The target was a bacterial protein annotated as a transcription regulator PadR N-terminal domain-containing protein.

Target sequence: MEPCILLLLSKGPSHGYGLLDDLEKQCGETPDVGNLYRTLRRMEKDGWVSSNWGTGENGPKKRVYELTDDGKEFLHSWAGGLEKNKELIDRFLEGFKKQFGREGDK

Starting binder sequence: SSSSSAAIEEFRRMLLQALEEYLRSEEERLAAKGKSPEARRRILEGAFRENMKAPEEVIKFLRRLQ

The predicted pose of the binder on its target:
């Protein structure tokens, strides 16, 4: 859930029901509403997300979430690390399979 | 089987080394963007911690194949 929230907020600010809808439609996730808000609160405490009560003047009161500058850099550093891990895991598993997998007759 | 365990530990060492090298380059990028030393540490510690979760699961799986 957190990776998808970071990606969704990288596209722009959103309120909680917008994120819930986007998590389902764009990420195939159907989180419990309480779990979503607990996750957003944790991400805000960690400094990756900030929130503000939307407009004070013309709109209905909504809590709007957005990615902080630190959250943008965290997402970037995390994703780059994931790519390095994927490359190494793939290489190791190829070697393991070559040694112990399809050569069963020898 | 002890040599298979040693290979798994070598794989873990290689992953740690590659991730540390990557995060060192990330520290330079964050500094160039003007992030404070504390912000860089927080971001890099978070990224290191999160990126080690998946490798640990892979290592656990490989040990079960022995």
């Amino acid at each position: 859930m957190e990776p998808c929230i970071l990606l969704l907020l990288s596209k722009g600010p959103s309120h909680g029901y917008g994120l819930l809808d986007d998590l389902e439609k764009q990420c195939g996730e159907t989180p419990d509403v309480g779990n979503l808000y607990r996750t957003l609160r944790r991400m805000e405490k960690d400094g990756w997300v900030s929130s503000n009560w939307g407009t004070g003047e013309n709109g209905p009161k909504k809590r709007v979430y957005e990615l902080t500058d630190d959250g943008k850099e965290f997402l970037h550093s995390w994703a780059g690390g994931l790519e390095k891990n994927k490359e190494l895991i793939d290489r190791f598993l190829e070697g393991f399979k070559k040694q112990f997998g399809r050569e069963g007759d020898k | 089987s002890s040599s298979s365990s040693a290979a798994i530990e070598e794989f873990r060492r290689m992953l740690l080394q590659a991730l540390e090298e990557y995060l060192r380059s990330e520290e330079e990028r964050l500094a160039a963007k003007g992030k404070s030393p504390e912000a860089r540490r927080r971001i890099l510690e978070g990224a290191f911690r999160e990126n080690m979760k998946a490798p640990e699961e892979v290592i656990k799986f490989l040990r079960r194949l022995q």

Nothing was measured in a laboratory; all structures and effects on binding are computed predictions.

The first trial changed the binder's isoleucine 43 to leucine and leucine 65 to threonine. From what the model said, the pair likely diminished binding. Ile43, in the second helix, had nestled against the target's Trp48, Asp70, Glu73 and Phe74, while Leu65 had no lasting contact. The variant could not be placed reliably on the target. Leucine branches differently from isoleucine and may have fitted poorly, but threonine also favors helices less than leucine, so either mutation could have been responsible. The starting design remained the reference, the best so far and the basis for the next trial.

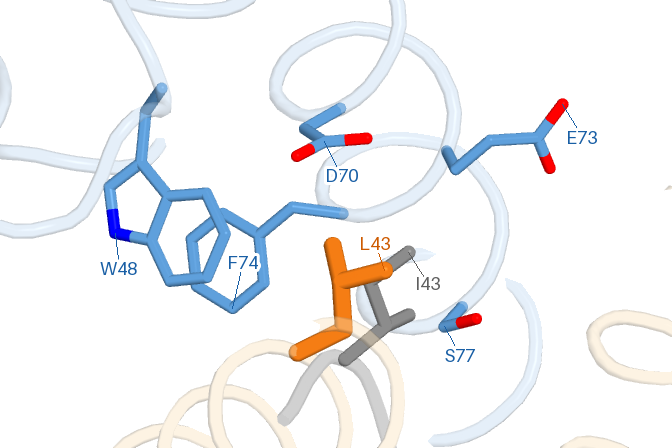
Isoleucine 43 to leucine beside the target's Trp48, Asp70, Glu73, Phe74 and Ser77, with the old side chain gray, the new one orange and target residues blue. The close-ups each come from a single predicted structure, whose polar contacts are dashed; the discussion ignores those that don't recur across predictions.

The second trial changed tyrosine 22 to glutamate. With this mutation in place, the binder was predicted to bind worse. From the first helix, Tyr22 had lain against the target's Gly80, Gly81 and Lys84. Glycines leave a helix surface open for a broad ring to cover, which a charged, flexible glutamate probably could not do. No dependable bound arrangement emerged, and tyrosine stayed.

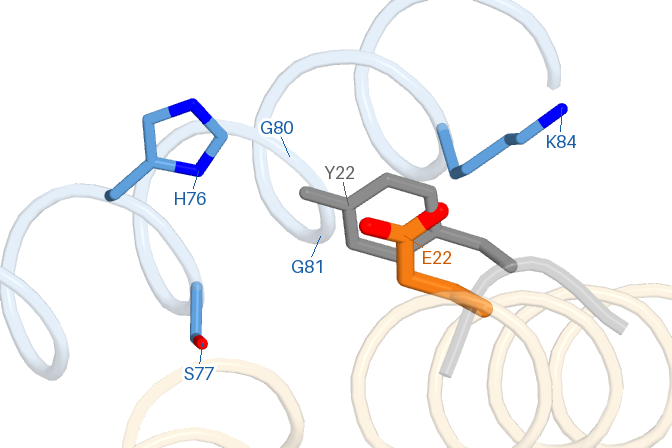
Tyrosine 22 to glutamate, with the target's His76, Ser77, Gly80, Gly81 and Lys84.

Under the third trial's mutations, alanine 39 to methionine and leucine 62 to isoleucine, predicted affinity held about steady. Both lay in the second helix. Ala39 had only grazed the target's Asp70, whereas the longer methionine rested on Asp70 and Trp48. However, Ile62 lost leucine's contact with the target's Phe92. The binder's Arg29 also let go of His76, and its Arg42 lost a salt bridge to Asp70. Gains and losses may have cancelled, and neither mutation was kept.

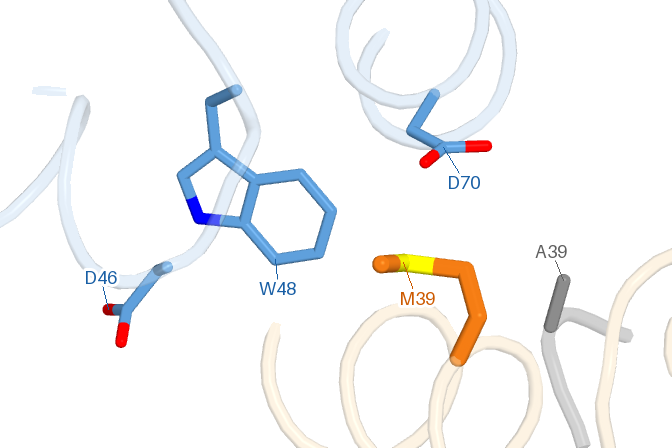
Alanine 39 to methionine, with the target's Asp46, Trp48 and Asp70.

The fourth trial changed glutamate 9 to aspartate, which left the binder sticking about as tightly as before in the model. Both acids lacked a stable target contact at this first-helix position. Elsewhere, the binder's Glu50 gained contact with Phe74 and its Arg29 again left His76, with no apparent net effect. The reference was unchanged.

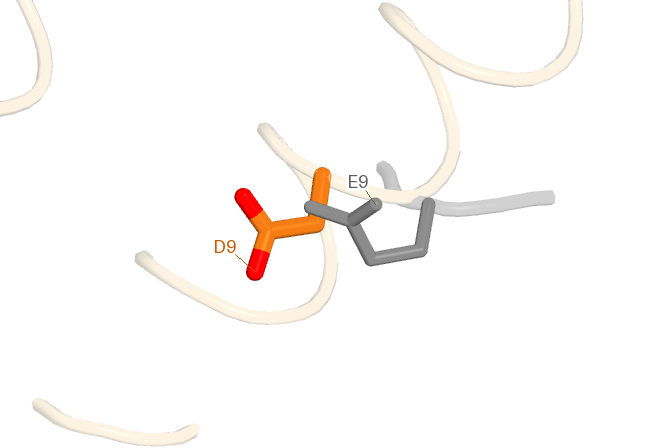
Glutamate 9 to aspartate, with no target residue near enough to draw.

The fifth trial changed arginine 42 to histidine and isoleucine 43 to alanine. According to the model, these likely weakened binding. Arg42 had leaned on the target's Trp48 and formed a salt bridge with Asp70. Histidine is shorter and mostly uncharged, and alanine offers little of isoleucine's nonpolar bulk. The variant had no trustworthy placement and was dropped. Both pairs that replaced Ile43 had now fared worse, suggesting that it mattered, although neither isolated it.

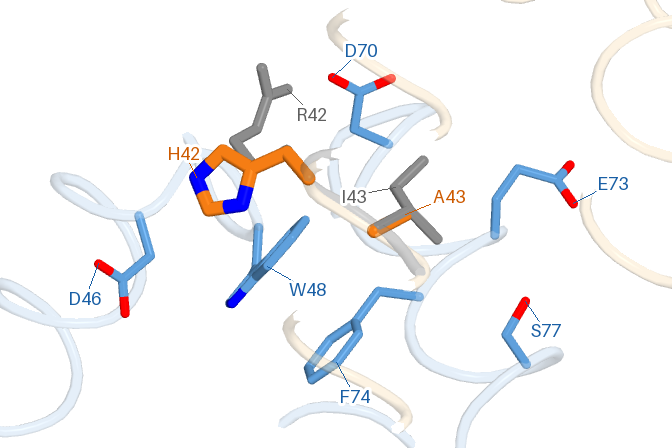
Arginine 42 to histidine and isoleucine 43 to alanine, laid onto the reference's pose, with the target's Asp46, Trp48, Asp70, Glu73, Phe74 and Ser77.

The sixth trial changed tyrosine 22 to phenylalanine. With that substitution, the modelled binder plausibly bound about the same. Phe22 covered the target's Gly80, Gly81 and Lys84 just as tyrosine had, though the binder's Arg29 lost hold of His76. Read alongside the glutamate result, this suggested that the ring mattered and its hydroxyl was dispensable. The reference kept tyrosine.

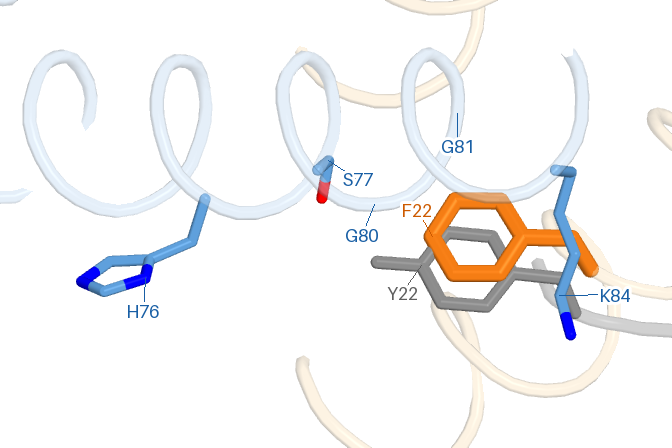
Tyrosine 22 to phenylalanine, with the target's His76, Ser77, Gly80, Gly81 and Lys84.

In the seventh trial, glutamate 26 to arginine, computed affinity stayed roughly level. Glu26, in the first helix, had touched and hydrogen-bonded to the target's Ser77. Arginine preserved the hydrogen bond and added a salt bridge to Glu73, but the binder's Arg29 lost its own bridge to Glu73 and its contact with His76. One arginine seemed merely to have displaced another, and the mutation was not retained.

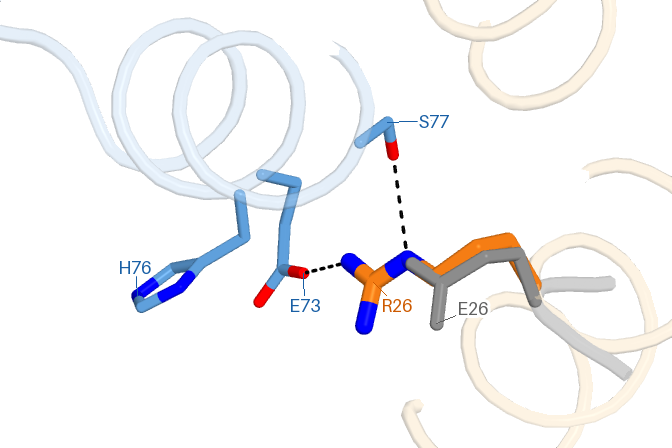
Glutamate 26 to arginine, with the target's Glu73, His76 and Ser77.

The eighth trial changed serine 4 to leucine. Put simply, this was predicted to make the binder stick more tightly. Neither residue made a consistent target contact, so the contacts did not explain the gain. Leucine favors helices more than serine and might have steadied the start of the first helix. This variant became the reference.

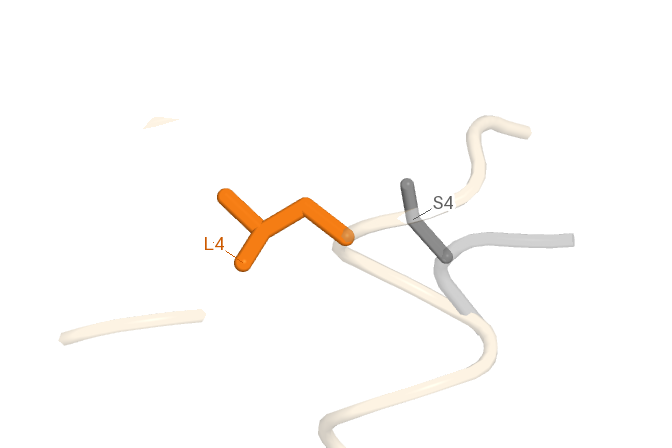
Serine 4 to leucine, with no target residue in drawing range.

The ninth trial changed alanine 32 to glycine, which the model suggested had little effect on binding. This position, late in the first helix, stayed off the target in both versions. The binder's Arg49 gained a salt bridge to the target's Glu2, while its Ile43 slipped off Asp70. These shifts brought no evident benefit, and alanine stayed.

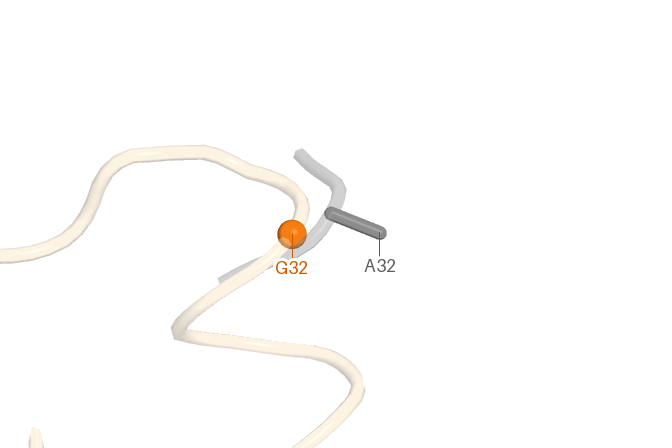
Alanine 32 to glycine, with no target residue close enough to show.

The tenth trial changed proline 55 to isoleucine. With it in place, the binder was predicted to bind far better. Pro55 had scarcely reached the target's Asn85, whereas isoleucine settled against it. The binder's Val58 also came to rest on Ile89, although its Asn51 lost a backbone hydrogen bond to Asn85. Proline cannot donate the backbone hydrogen bond a helix needs, so replacing it may have let the second helix lie closer along the target while adding nonpolar surface. Ile55 joined Leu4 in the reference.

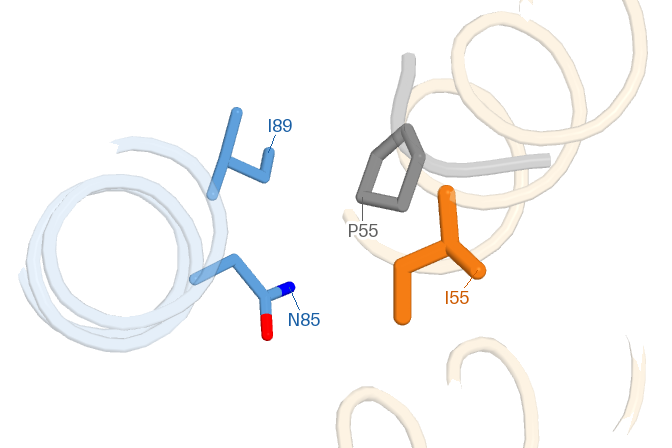
Proline 55 to isoleucine, with the target's Asn85 and Ile89.

Under the eleventh trial's mutations, phenylalanine 11 to histidine and glycine 46 to alanine, predicted affinity went up. In the first helix, His11 kept phenylalanine's contacts with the target's Leu88, Ile89 and Phe92. In the second, Gly46 had only brushed Phe74, while alanine's methyl group met both Trp48 and Phe74. The binder's Leu15 also gained contact with Ile89, and its Glu50 with Phe74. Filling a small gap and stiffening the helix would be a reasonable explanation, but neither mutation was tested alone. Both entered the reference.

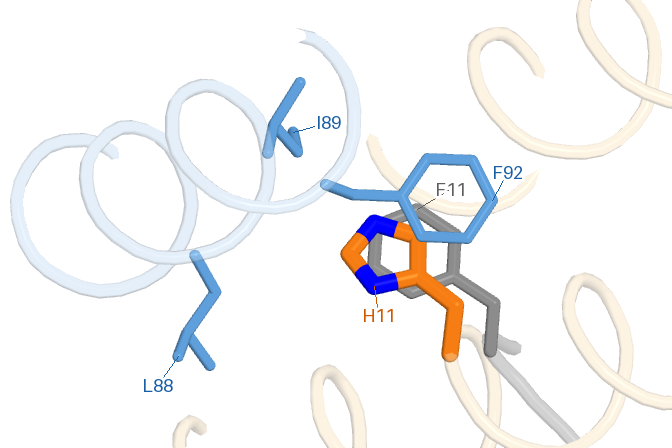
Phenylalanine 11 to histidine, with the target's Leu88, Ile89 and Phe92.

The twelfth trial changed alanine 46 to methionine and alanine 47 to leucine. In short, the pair made the binder stick far less tightly in the model. Met46 kept the target's Trp48 and Phe74 and reached Glu2, while Leu47 kept Phe74 and Ser77 and reached Trp78. New hydrogen bonds ran from the binder's Tyr22 to the backbone of Ser77 and Gly81, and from its Arg29 to Ser77. Yet its His11 and Leu15 both came off Ile89, and Ile43 came off Asp70. The added bulk probably wedged the binder out of its seat, a cost the new contacts could not repay. Both alanines stayed.

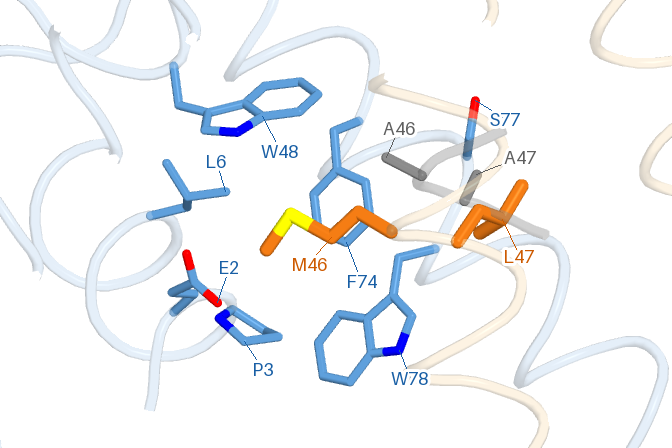
Alanine 46 to methionine and alanine 47 to leucine, with the target's Glu2, Pro3, Leu6, Trp48, Phe74, Ser77 and Trp78.

The thirteenth trial changed phenylalanine 48 to lysine. Judging by the model, this likely left binding about the same. Although it neighbored the binder's closely fitted Ala47, position 48 engaged the target with neither side chain, which probably explained its tolerance of so different a residue. The reference stood.

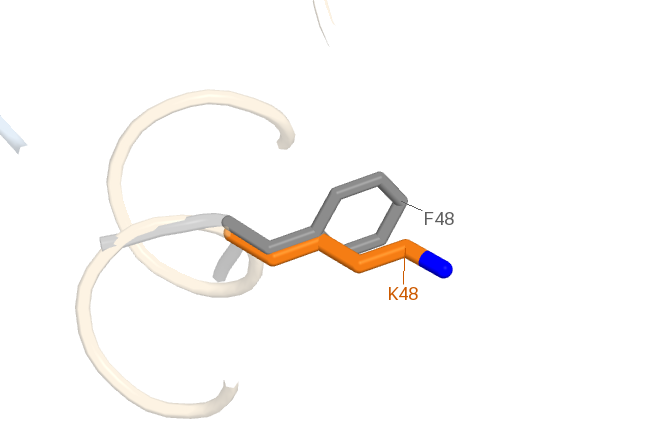
Phenylalanine 48 to lysine, with no target residue near enough to draw.

The fourteenth trial changed methionine 14 to glutamate, and the resulting binder was expected to bind much as before. Met14, in the first helix, had made only glancing contact with the target's Leu88. Glutamate lay against it more fully, but an acid is an indifferent partner for leucine. The mutation was not carried forward.

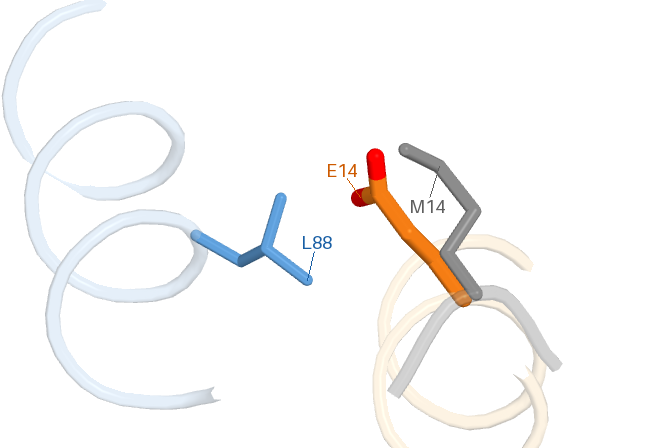
Methionine 14 to glutamate, with the target's Leu88.

Under the fifteenth trial's mutation, glutamate 10 to arginine, modelled affinity barely moved. Neither side chain held on to the target from this first-helix position, so the reversed charge apparently had no partner to attract or repel. Glutamate stayed.

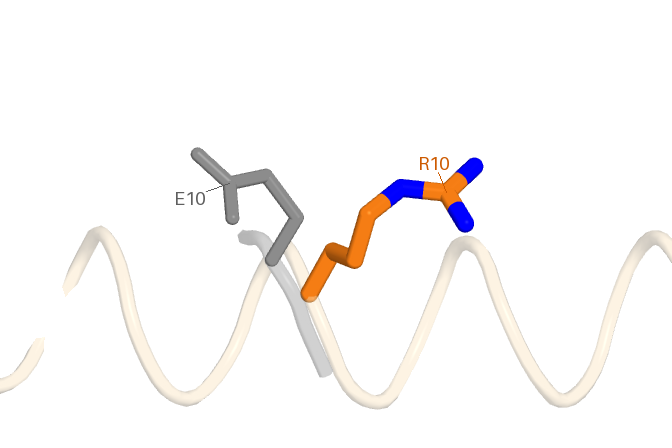
Glutamate 10 to arginine, with no target residue in drawing range.

The sixteenth trial changed serine 5 to glycine. Simply put, the binder was predicted to stick about as well as before. Neither residue had a persistent target contact, and extra flexibility so near the chain's start seemed to cost little. The reference kept serine.

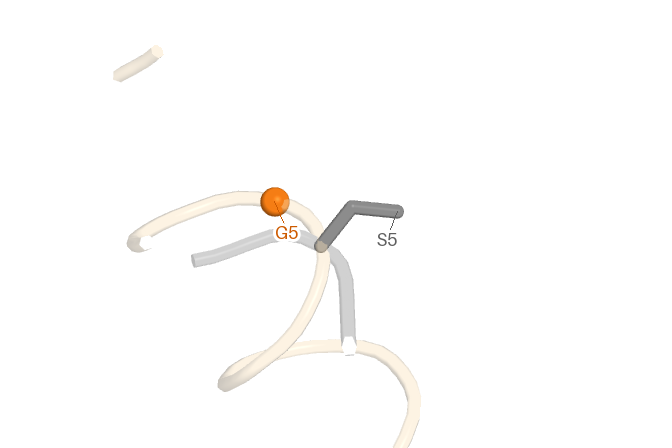
Serine 5 to glycine, with no target residue close enough to show.

The seventeenth trial changed glutamate 50 to glutamine, which by the model's account likely made little difference to binding. Glu50, in the second helix, had rested on the target's Phe74 and Trp78, close to the like charge of Glu2. Glutamine kept the aromatic contacts and hydrogen-bonded to Glu2. That tidier chemistry brought no clear gain, perhaps because the repulsion had been mild, and it was not adopted.

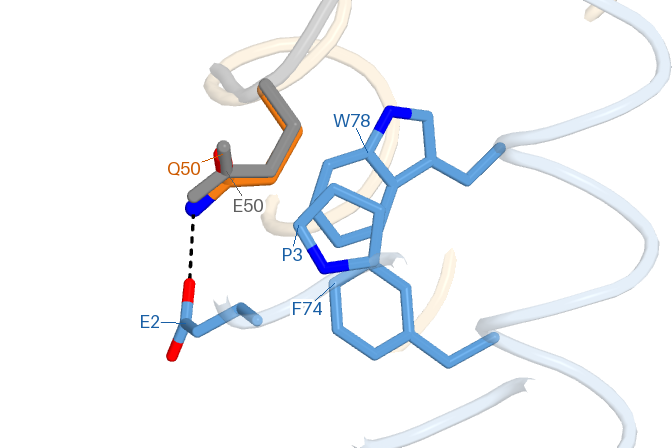
Glutamate 50 to glutamine, with the target's Glu2, Pro3, Phe74 and Trp78.

The best design was therefore the eleventh trial's, carrying serine 4 to leucine, phenylalanine 11 to histidine, glycine 46 to alanine and proline 55 to isoleucine. It was predicted to bind far better than the starting design, with a confidently modelled interface.

Final binder sequence: SSSLSAAIEEHRRMLLQALEEYLRSEEERLAAKGKSPEARRRILEAAFRENMKAIEEVIKFLRRLQ

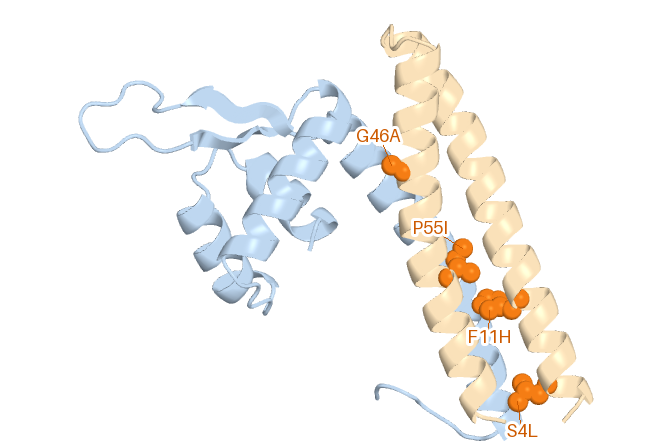
The whole final complex, with the target pale blue, the binder pale orange and side chains that differ from the start as orange spheres.

The predictions favored two helices covering the target's nonpolar patches. At one end, the binder's His11 and Leu15 met Leu88 and Ile89, Val58 met Ile89, and His11 and Leu62 met Phe92. Leu4 and Leu65 both reached Phe96 in the final model, a contact not evident when Leu4 was introduced. At binder position 55, isoleucine against Asn85 was strongly preferred to proline. Position 22 called for an aromatic ring over the target's Gly80 and Gly81, and the binder's Asn51 hydrogen-bonded to the backbone of Trp78 and Leu82.

Around the target's Trp48 and Phe74, the predictions favored keeping the binder's Arg42 and Ile43, with small alanines at 46 and 47, though that evidence came from paired mutations. Positive side chains complemented the nearby acids, with the binder's Lys35 and Arg42 facing Asp70 and its Arg29 and Lys33 facing Glu73. The changes to avoid were an acid at binder position 22, replacing Ile43 together with Arg42 or Leu65, and enlarging 46 and 47 together. Extra salt bridges and hydrogen bonds brought little predicted benefit, and preserving the close fit of both helices appeared to matter more.